# Antibody substitutions at a surface of TIM50

This site asks a binder to cover aromatic side chains while also satisfying the basic and polar groups beside them. It lies on the FCP1 homology domain of Caenorhabditis elegans TIM50, a subunit of the mitochondrial inner membrane import translocase.

Target sequence: YLQPKYTIVIELKNILVHPEWTYKTGYRFLKRPALDYFLDVIGYPNFEVVIYSSESMMTAAPVVDSFDPKQRIMYKLFRDCTKYMNGHHVKDLSKLNRDLSKVIYIDFDAKSGQLNPENMLRVPEWKGNMDDTSLVDLAELLKTI

Starting antibody Fv: VH: QVQLQESGPGLVKPSETLSLTCTVSGFSVSDYDLHWVRQAPGKGLEWLGVIDPEGDTDYNTPFTSRLTISVDTSKNQFSLKLSSVTAADTAVYYCARWDSPENVHWGQGTLVTVSS VL: EIVLTQSPDFQSVTPKEKVTITCRASQSVLDILHWYQQKPDQSPKLLIKHADELESGIPSRFSGSGSGTDFTLTINSLEAEDAATYYCQQWYGFPATFGQGTKLEIK

Co-folded model of the target and the binder:
């Protein structure tokens, strides 16, 4: 394993998956269109891919394992790795022990990234629309880096 | 504004059918999952059942043989019927629009007493 | 069906004191556990969602913690208006179920 130059840190909820709640099943997670393709494009050796989610490990880890059987995601960080600040589970990129000039944090929520705002690539929130093509566009953007 | 209001008789005799109506405003009964919940005096909340926009129902297991939930779209109402009641069915009954854990709209509740 | 058991059933509390209420689930509900407040003759009001997320408009003296089977609601400095009955509720599995309630009274 050779360390990729850049690290991509991605929130899970409403970026890669969307919770669908029903009274009968409780939470189930929709996978964003082109998720598998996206992970193939940005995965090793192109980037180190890290999930950093405000979801609890007990809820989110099985979801990640289910959609990433090829293990393109290198590390997974969850709620216990965030700081709770004014009602928000804020990511702290200093915990990655990486050169932050080479870390890109992808999220829709600016408050989640408020400790490292210059690292944030802010994207529109995905609310479960299945004709969405944004992950293809994001993969192409990240290839140019 | 989303509002729900329960109505019906406050007293029902044992072995008879408890019948309640929920009148809603600010939305159509045909667009949402609609729930009934009850609370016996001094006890916790008990989910009874739901009717979806397609008219399909799901009932809590103890009530499957006695409970009917139905909708009247022309009146923008939905209803509960609970047959063969006993004193154990004495409770405050709530209708609710329960879209998700964080988006719940409750009615005021109505007390129904089962007594001779 | 997932049974939620609260403790205590009743507590008489002095204003400004810290109050702790527990909820135990009969099986894991992950973090899909919610806390409601209910005052007499009112419908339930959501306080905390997903074990530890404070609902908008709820005072910061309320907090929640826990995961799996053991959960805690804390009122850090009790106010008179906090006299109510408190319920935990789970939406992890069908059907939704509630704890039996914890009644708080002011001394």
């Amino acid at each position: 394993y050779l360390q990729p130059k850049y690290t991509i840190v991605i929130e899970l909820k409403n970026i890669l998956v969307h919770p669908e709640w029903t009274y009968k099943t409780g939470y189930r997670f929709l996978k964003r269109p082109a998720l598998d393709y996206f992970l193939d494009v940005i995965g090793y050796p192109n980037f180190e891919v890290v999930i950093y989610s405000s979801e609890s490990m007990m809820t989110a880890a099985p979801v990640v394992d289910s959609f990433d059987p090829k293990q393109r995601i290198m590390y997974k960080l969850f709620r216990d790795c965030t700081k709770y600040m004014n009602g928000h589970h804020v990511k702290d990129l200093s915990k990655l022990n990486r050169d932050l000039s080479k870390v890109i944090y992808i999220d829709f929520d600016a408050k989640s990234g408020q400790l490292n705002p210059e690292n944030m690539l802010r994207v529109p929130e995905w609310k479960g629309n299945m004709d969405d093509t944004s992950l293809v566009d994001l993969a192409e953007l990240l290839k140019t880096i | 504004q989303v509002q729900l209001q329960e109505s019906g008789p406050g007293l029902v005799k044992p072995s008879e059918t408890l019948s309640l109506t929920c009148t809603v405003s600010g939305f159509s009964v045909s667009d949402y999952d609609l729930h009934w919940v009850r609370q016996a005096p001094g006890k916790g909340l008990e989910w009874l059942g739901v009717i979806d926009p397609e008219g399909d129902t799901d009932y809590n297991t103890p009530f499957t043989s006695r409970l009917t939930i139905s909708v009247d779209t022309s009146k923008n109402q939905f209803s509960l019927k609970l047959s063969s009641v006993t004193a154990a069915d004495t409770a405050v009954y709530y209708c609710a629009r329960w879209d998700s854990p964080e988006n719940v709209h409750w009615g005021q509740g109505t007390l129904v007493t089962v007594s001779s | 069906e997932i049974v939620l058991t609260q403790s205590p059933d009743f507590q008489s509390v002095t204003p400004k004191e810290k109050v702790t209420i527990t909820c135990r689930a009969s099986q894991s509900v992950l973090d899909i556990l919610h806390w409601y407040q209910q005052k007499p003759d009112q419908s339930p009001k959501l306080l905390i969602k997903h074990a530890d997320e404070l609902e908008s408009g709820i005072p910061s003296r309320f907090s929640g913690s826990g995961s799996g089977t053991d959960f805690t609601l804390t009122i850090n400095s009790l106010e008179a208006e906090d006299a109510a009955t408190y319920y935990c509720q789970q939406w992890y599995g069908f059907p939704a179920t509630f704890g039996q309630g914890t009644k708080l009274e002011i001394k």

All structures and effects on binding are judgments of a prediction model, not measurements. Binder residues are marked HC (heavy chain) or LC (light chain), and unmarked residues belong to the target. Numbering is sequential along each chain.

(1) With HC E54K and LC E53T swapped in, the antibody is predicted to bind much like the starting design. In CDR-L2, LC Glu53 forms a salt bridge with Arg79, whereas LC Thr53 rests against Tyr84 and hydrogen-bonds to His89, plausibly an even trade. HC position 54 makes no steady contact with either side chain. Neither substitution is kept.

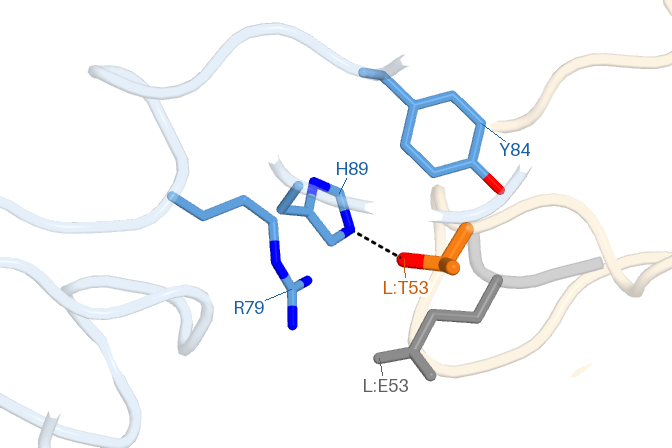
LC E53T with Arg79, Tyr84 and His89, showing the old side chain in gray, the new in orange and target residues in blue. Dashes in these pictures mark polar contacts in a single prediction; the text follows the consensus of the predictions, so the two can differ.

(2) In terms of predicted binding, LC E53T alone is neither a gain nor a loss. The threonine only grazes Arg79 and His89. The lost salt bridge may be dispensable because LC Asp31 and LC Asp52 also pair with Arg79. The starting design stays.

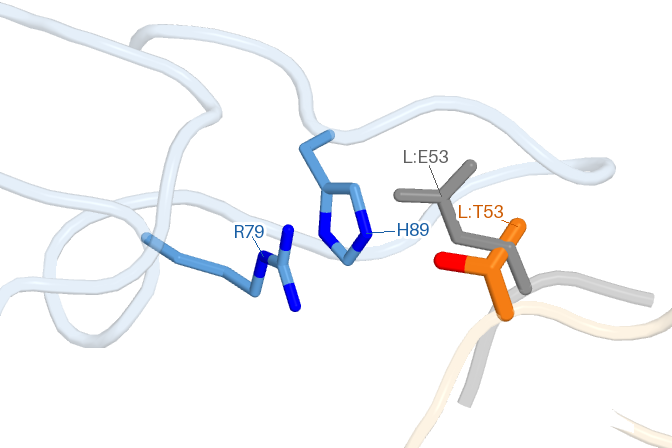
LC E53T with Arg79 and His89.

(3) By the model's reckoning, the LC W91V variant binds more weakly than the starting design, and it is dropped. LC Trp91 in CDR-L3 lies against Trp21, which valine may be too short to reach. The variant cannot be placed reliably, so its contacts are unknown.

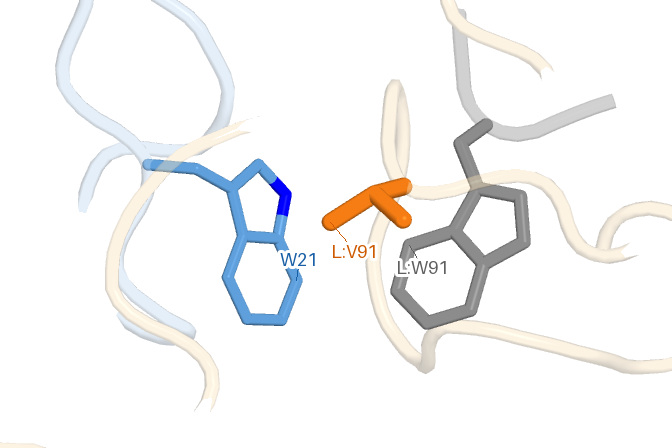
LC W91V with Trp21.

(4) Modelling HC S100M with LC D52E suggests essentially unchanged binding. In CDR-H3, serine only brushes Trp21, while methionine lies against both Trp21 and Tyr27. LC Glu52 preserves the aspartate's salt bridge to Arg79. The added nonpolar contact brings no evident net benefit, and neither substitution is kept.

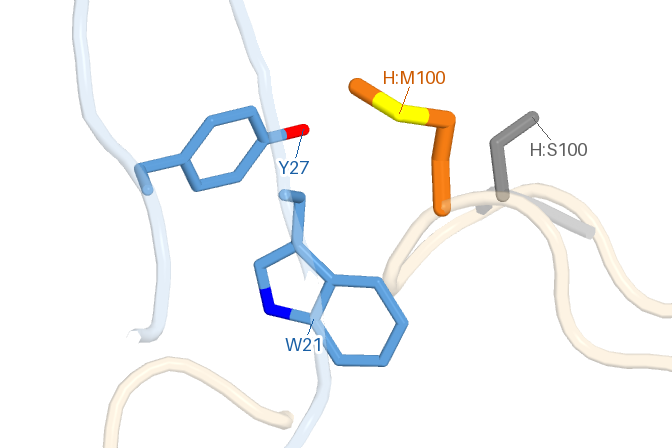
HC S100M with Trp21 and Tyr27.

(5) Swapping in LC I32V and LC E53T leaves predicted binding about level with the starting design, which stays. Valine in CDR-L1 contacts Tyr27 as isoleucine does, and LC Thr53 exchanges the Arg79 salt bridge for a hydrogen bond to His89.

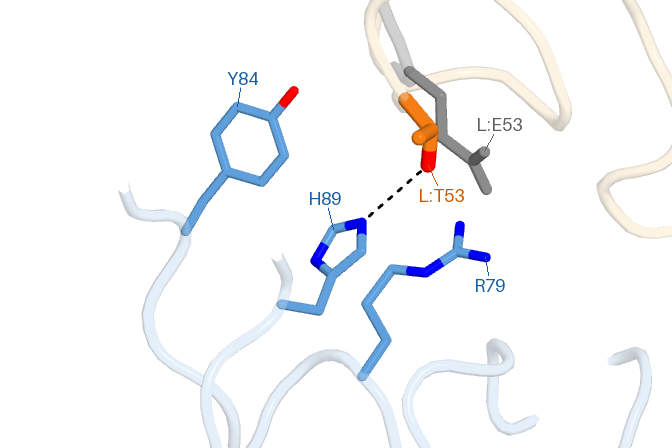
LC E53T with Arg79, Tyr84 and His89.

(6) For computed binding, LC E53T with LC F94S is an improvement over the starting design, and both are carried forward. LC Phe94 in CDR-L3 simply rests on Tyr23, whereas serine keeps contact and also hydrogen-bonds to that residue's backbone. LC Thr53 gives up the salt bridge and skims His89. Since LC E53T alone is neutral, the serine probably supplies the gain.

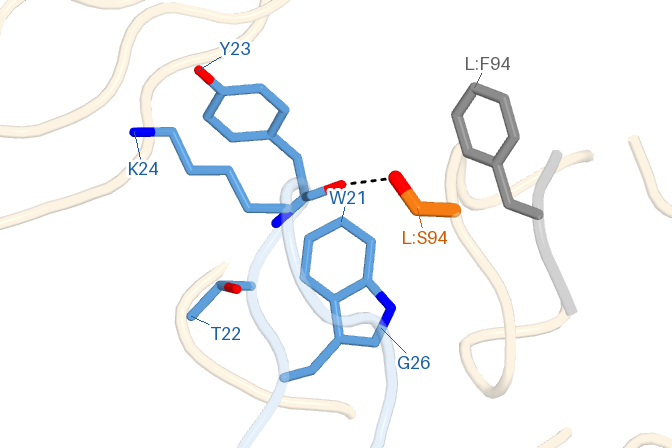
LC F94S with Trp21, Thr22, Tyr23 and Lys24.

(7) The model rates the variant carrying HC E102D and LC S94F a weaker binder than the best design so far, and it is discarded. Either acid at HC position 102 pairs with Lys13. The restored phenylalanine touches Trp21 and Tyr23 but has no hydroxyl for the Tyr23 backbone. That loss is the likelier cause, although the substitutions are not separated.

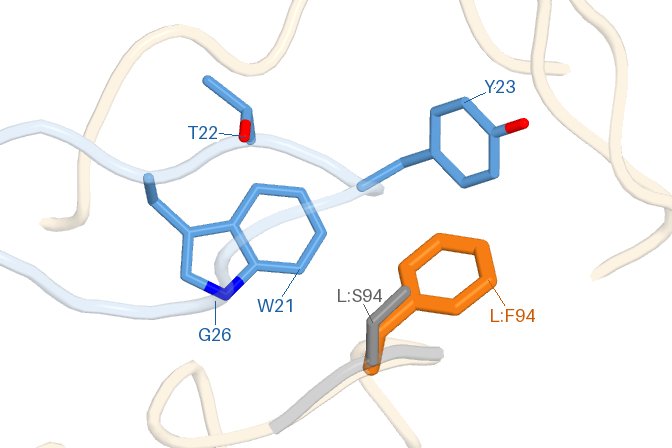
LC S94F with Trp21, Thr22 and Tyr23.

(8) Modelling LC A96P suggests far better binding, and the proline is carried forward. Both alanine and proline sit against Trp21, but the ring may fit the indole more closely or stiffen CDR-L3 in a suitable shape. Contacts also shift elsewhere: HC Trp47 meets Tyr23 in place of HC Val50 and HC Asp52, and HC Asp58 gains a salt bridge to Lys24.

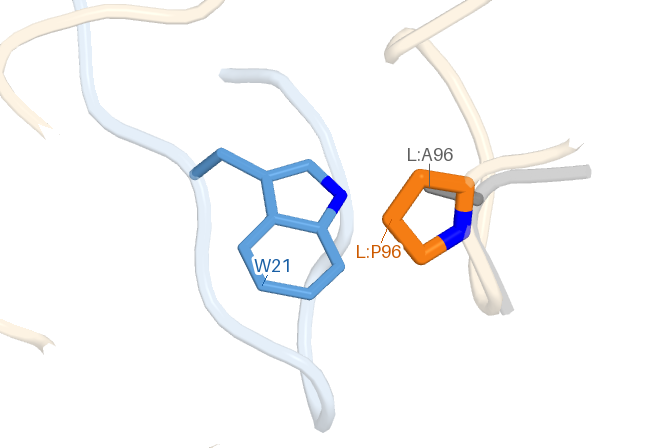
LC A96P with Trp21.

(9) With HC W98H and LC I32V swapped in, the antibody ends up a weaker predicted binder, and the pair is dropped. Histidine in CDR-H3 settles against Trp21, which the tryptophan hardly reaches, and valine retains the Tyr27 contact. Elsewhere, LC Asp31 approaches the like-charged Glu55, and LC Ser94 loses a hydrogen bond to the Thr22 backbone. These indirect changes may explain the decline.

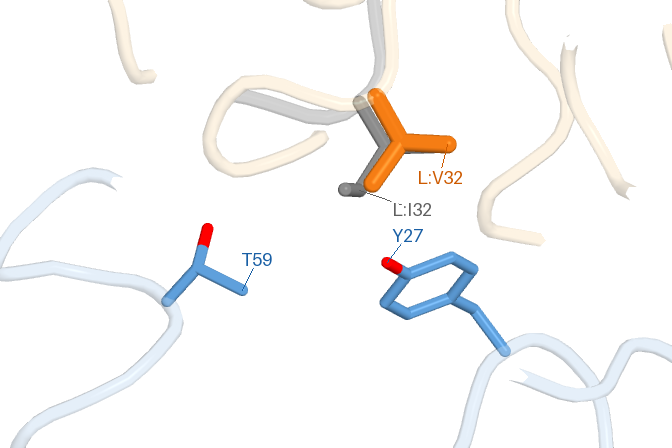
LC I32V with Tyr27 and Thr59.

(10) In predicted binding, HC H35M with HC W98H is a slight improvement over the best design so far, and both are kept. HC His98 again makes fuller contact with Trp21, while HC position 35 in CDR-H1 goes from grazing Trp21 to no steady contact. The histidine appears in both a loss and a small gain, never alone, so neither substitution can be credited.

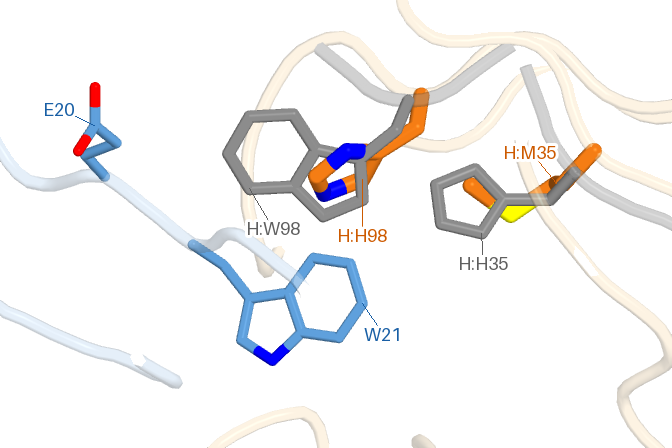
HC W98H and HC H35M with Glu20 and Trp21.

(11) By the model's reckoning, the LC P96Y variant is a far weaker binder, and proline stays. No dependable structure of the complex emerges. Because alanine and proline both fit against Trp21, tyrosine may simply be too bulky, and it would also remove any stiffening of the loop.

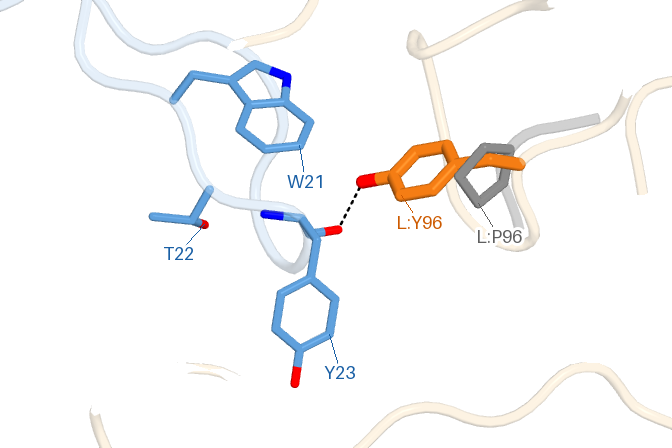
LC P96Y with Trp21, the old binder overlaid on the new pose.

(12) Modelling LC D31T suggests little change in binding, and it is not adopted. Threonine in CDR-L1 keeps the aspartate's hydrogen bonds to Ser56 and Thr59 and rests against Ser56, but loses the Arg79 salt bridge. A small polar side chain appears sufficient here, even without charge.

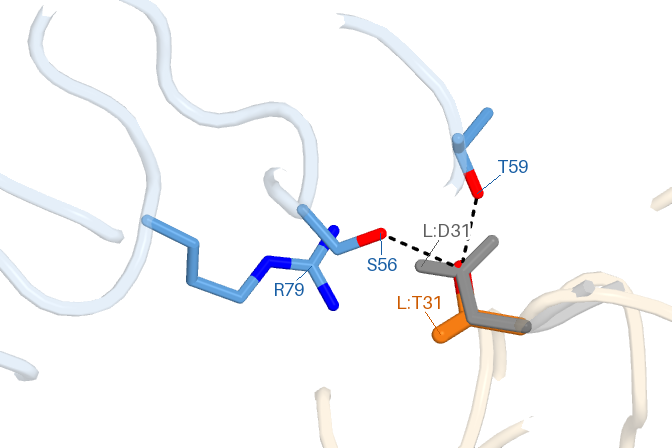
LC D31T with Ser56, Thr59 and Arg79.

(13) Swapping in LC D52S and LC S94G gives a far weaker predicted binder, and both are rejected. LC Ser52 trades the Arg79 salt bridge for hydrogen bonds to His89 and, through its own backbone, Tyr84. LC Gly94 loses the bond to the Tyr23 backbone and scarcely reaches Trp21 or Tyr23. Either lost polar anchor, or both, could be responsible.

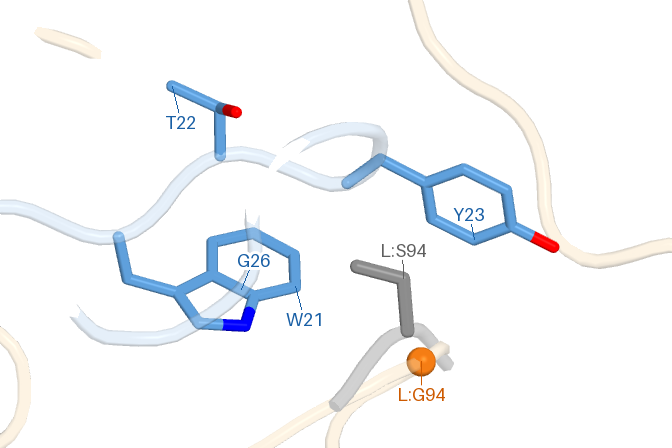
LC S94G with Trp21, Thr22 and Tyr23.

(14) In terms of computed binding, LC T53E is a large step backward, and threonine stays. Glutamate regains the Arg79 salt bridge and still touches His89, but no longer hydrogen-bonds to it. Contacts from LC His50 to Arg79, LC Leu54 to Tyr84 and LC Tyr92 to Tyr27 also disappear. The two side chains are interchangeable in the starting design, so the intervening substitutions seem to have produced an interface that depends on the smaller one.

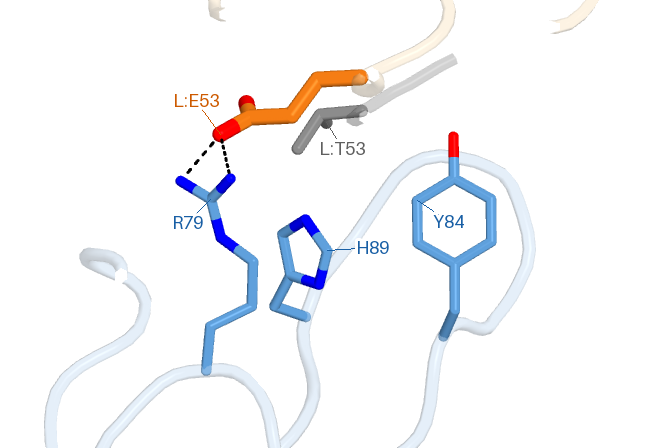
LC T53E with Arg79, Tyr84 and His89.

(15) The model rates the variant carrying LC L54P and LC W91R about as good a binder as the best design so far, and neither is adopted. Proline keeps leucine's packing and backbone hydrogen bond with Tyr84. Arginine, like tryptophan, lies against Trp21, and its backbone adds a hydrogen bond to it. Its long side chain may provide reach that valine lacks.

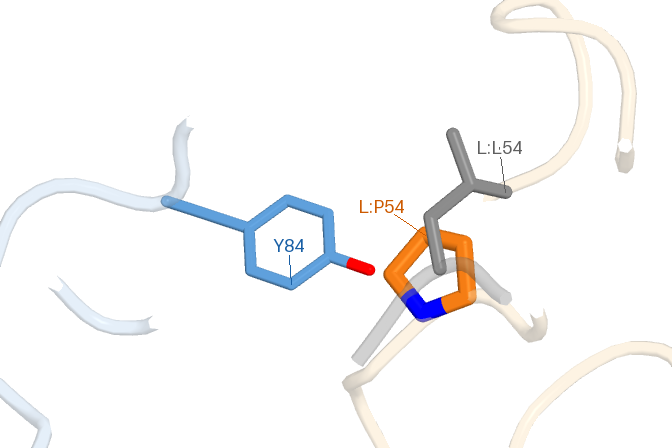
LC L54P with Tyr84.

The best design overall is variant 10, which carries HC H35M, HC W98H, LC E53T, LC F94S and LC A96P. It is predicted to bind far better than the starting design, with a confidently modelled interface.

Final sequence: VH: QVQLQESGPGLVKPSETLSLTCTVSGFSVSDYDLMWVRQAPGKGLEWLGVIDPEGDTDYNTPFTSRLTISVDTSKNQFSLKLSSVTAADTAVYYCARHDSPENVHWGQGTLVTVSS VL: EIVLTQSPDFQSVTPKEKVTITCRASQSVLDILHWYQQKPDQSPKLLIKHADTLESGIPSRFSGSGSGTDFTLTINSLEAEDAATYYCQQWYGSPPTFGQGTKLEIK

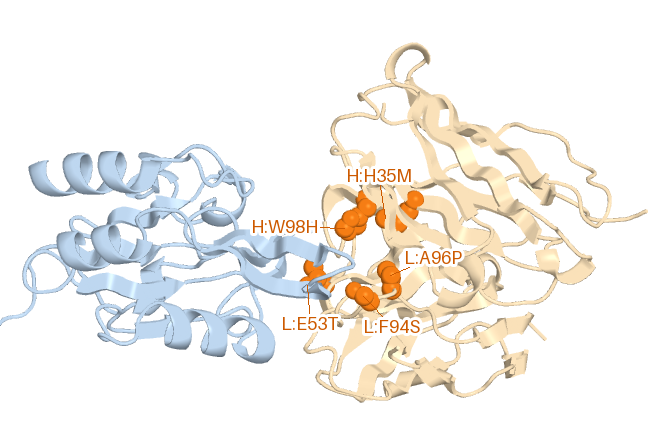
The final complex, with the target pale blue, the binder pale orange and side chains that differ from the start as orange spheres.

The predictions favor a CDR-L3 fitted closely to Trp21 and Tyr23: proline at LC 96, serine at LC 94 to bond with the target backbone, and a large side chain at LC 91. In CDR-L2 they favor an acid at LC 52 for Arg79 and threonine at LC 53 for His89. A small hydrogen-bonding residue at LC 31 serves Ser56 and Thr59, while HC His98 adds contact with Trp21, and HC Asp58 and HC Glu102 pair with Lys24 and Lys13. The predictions disfavor tyrosine at LC 96, valine at LC 91 and, in the refined interface, glutamate at LC 53. On the less direct evidence of paired substitutions, they also argue against giving up the LC 94 hydroxyl or the LC 52 charge.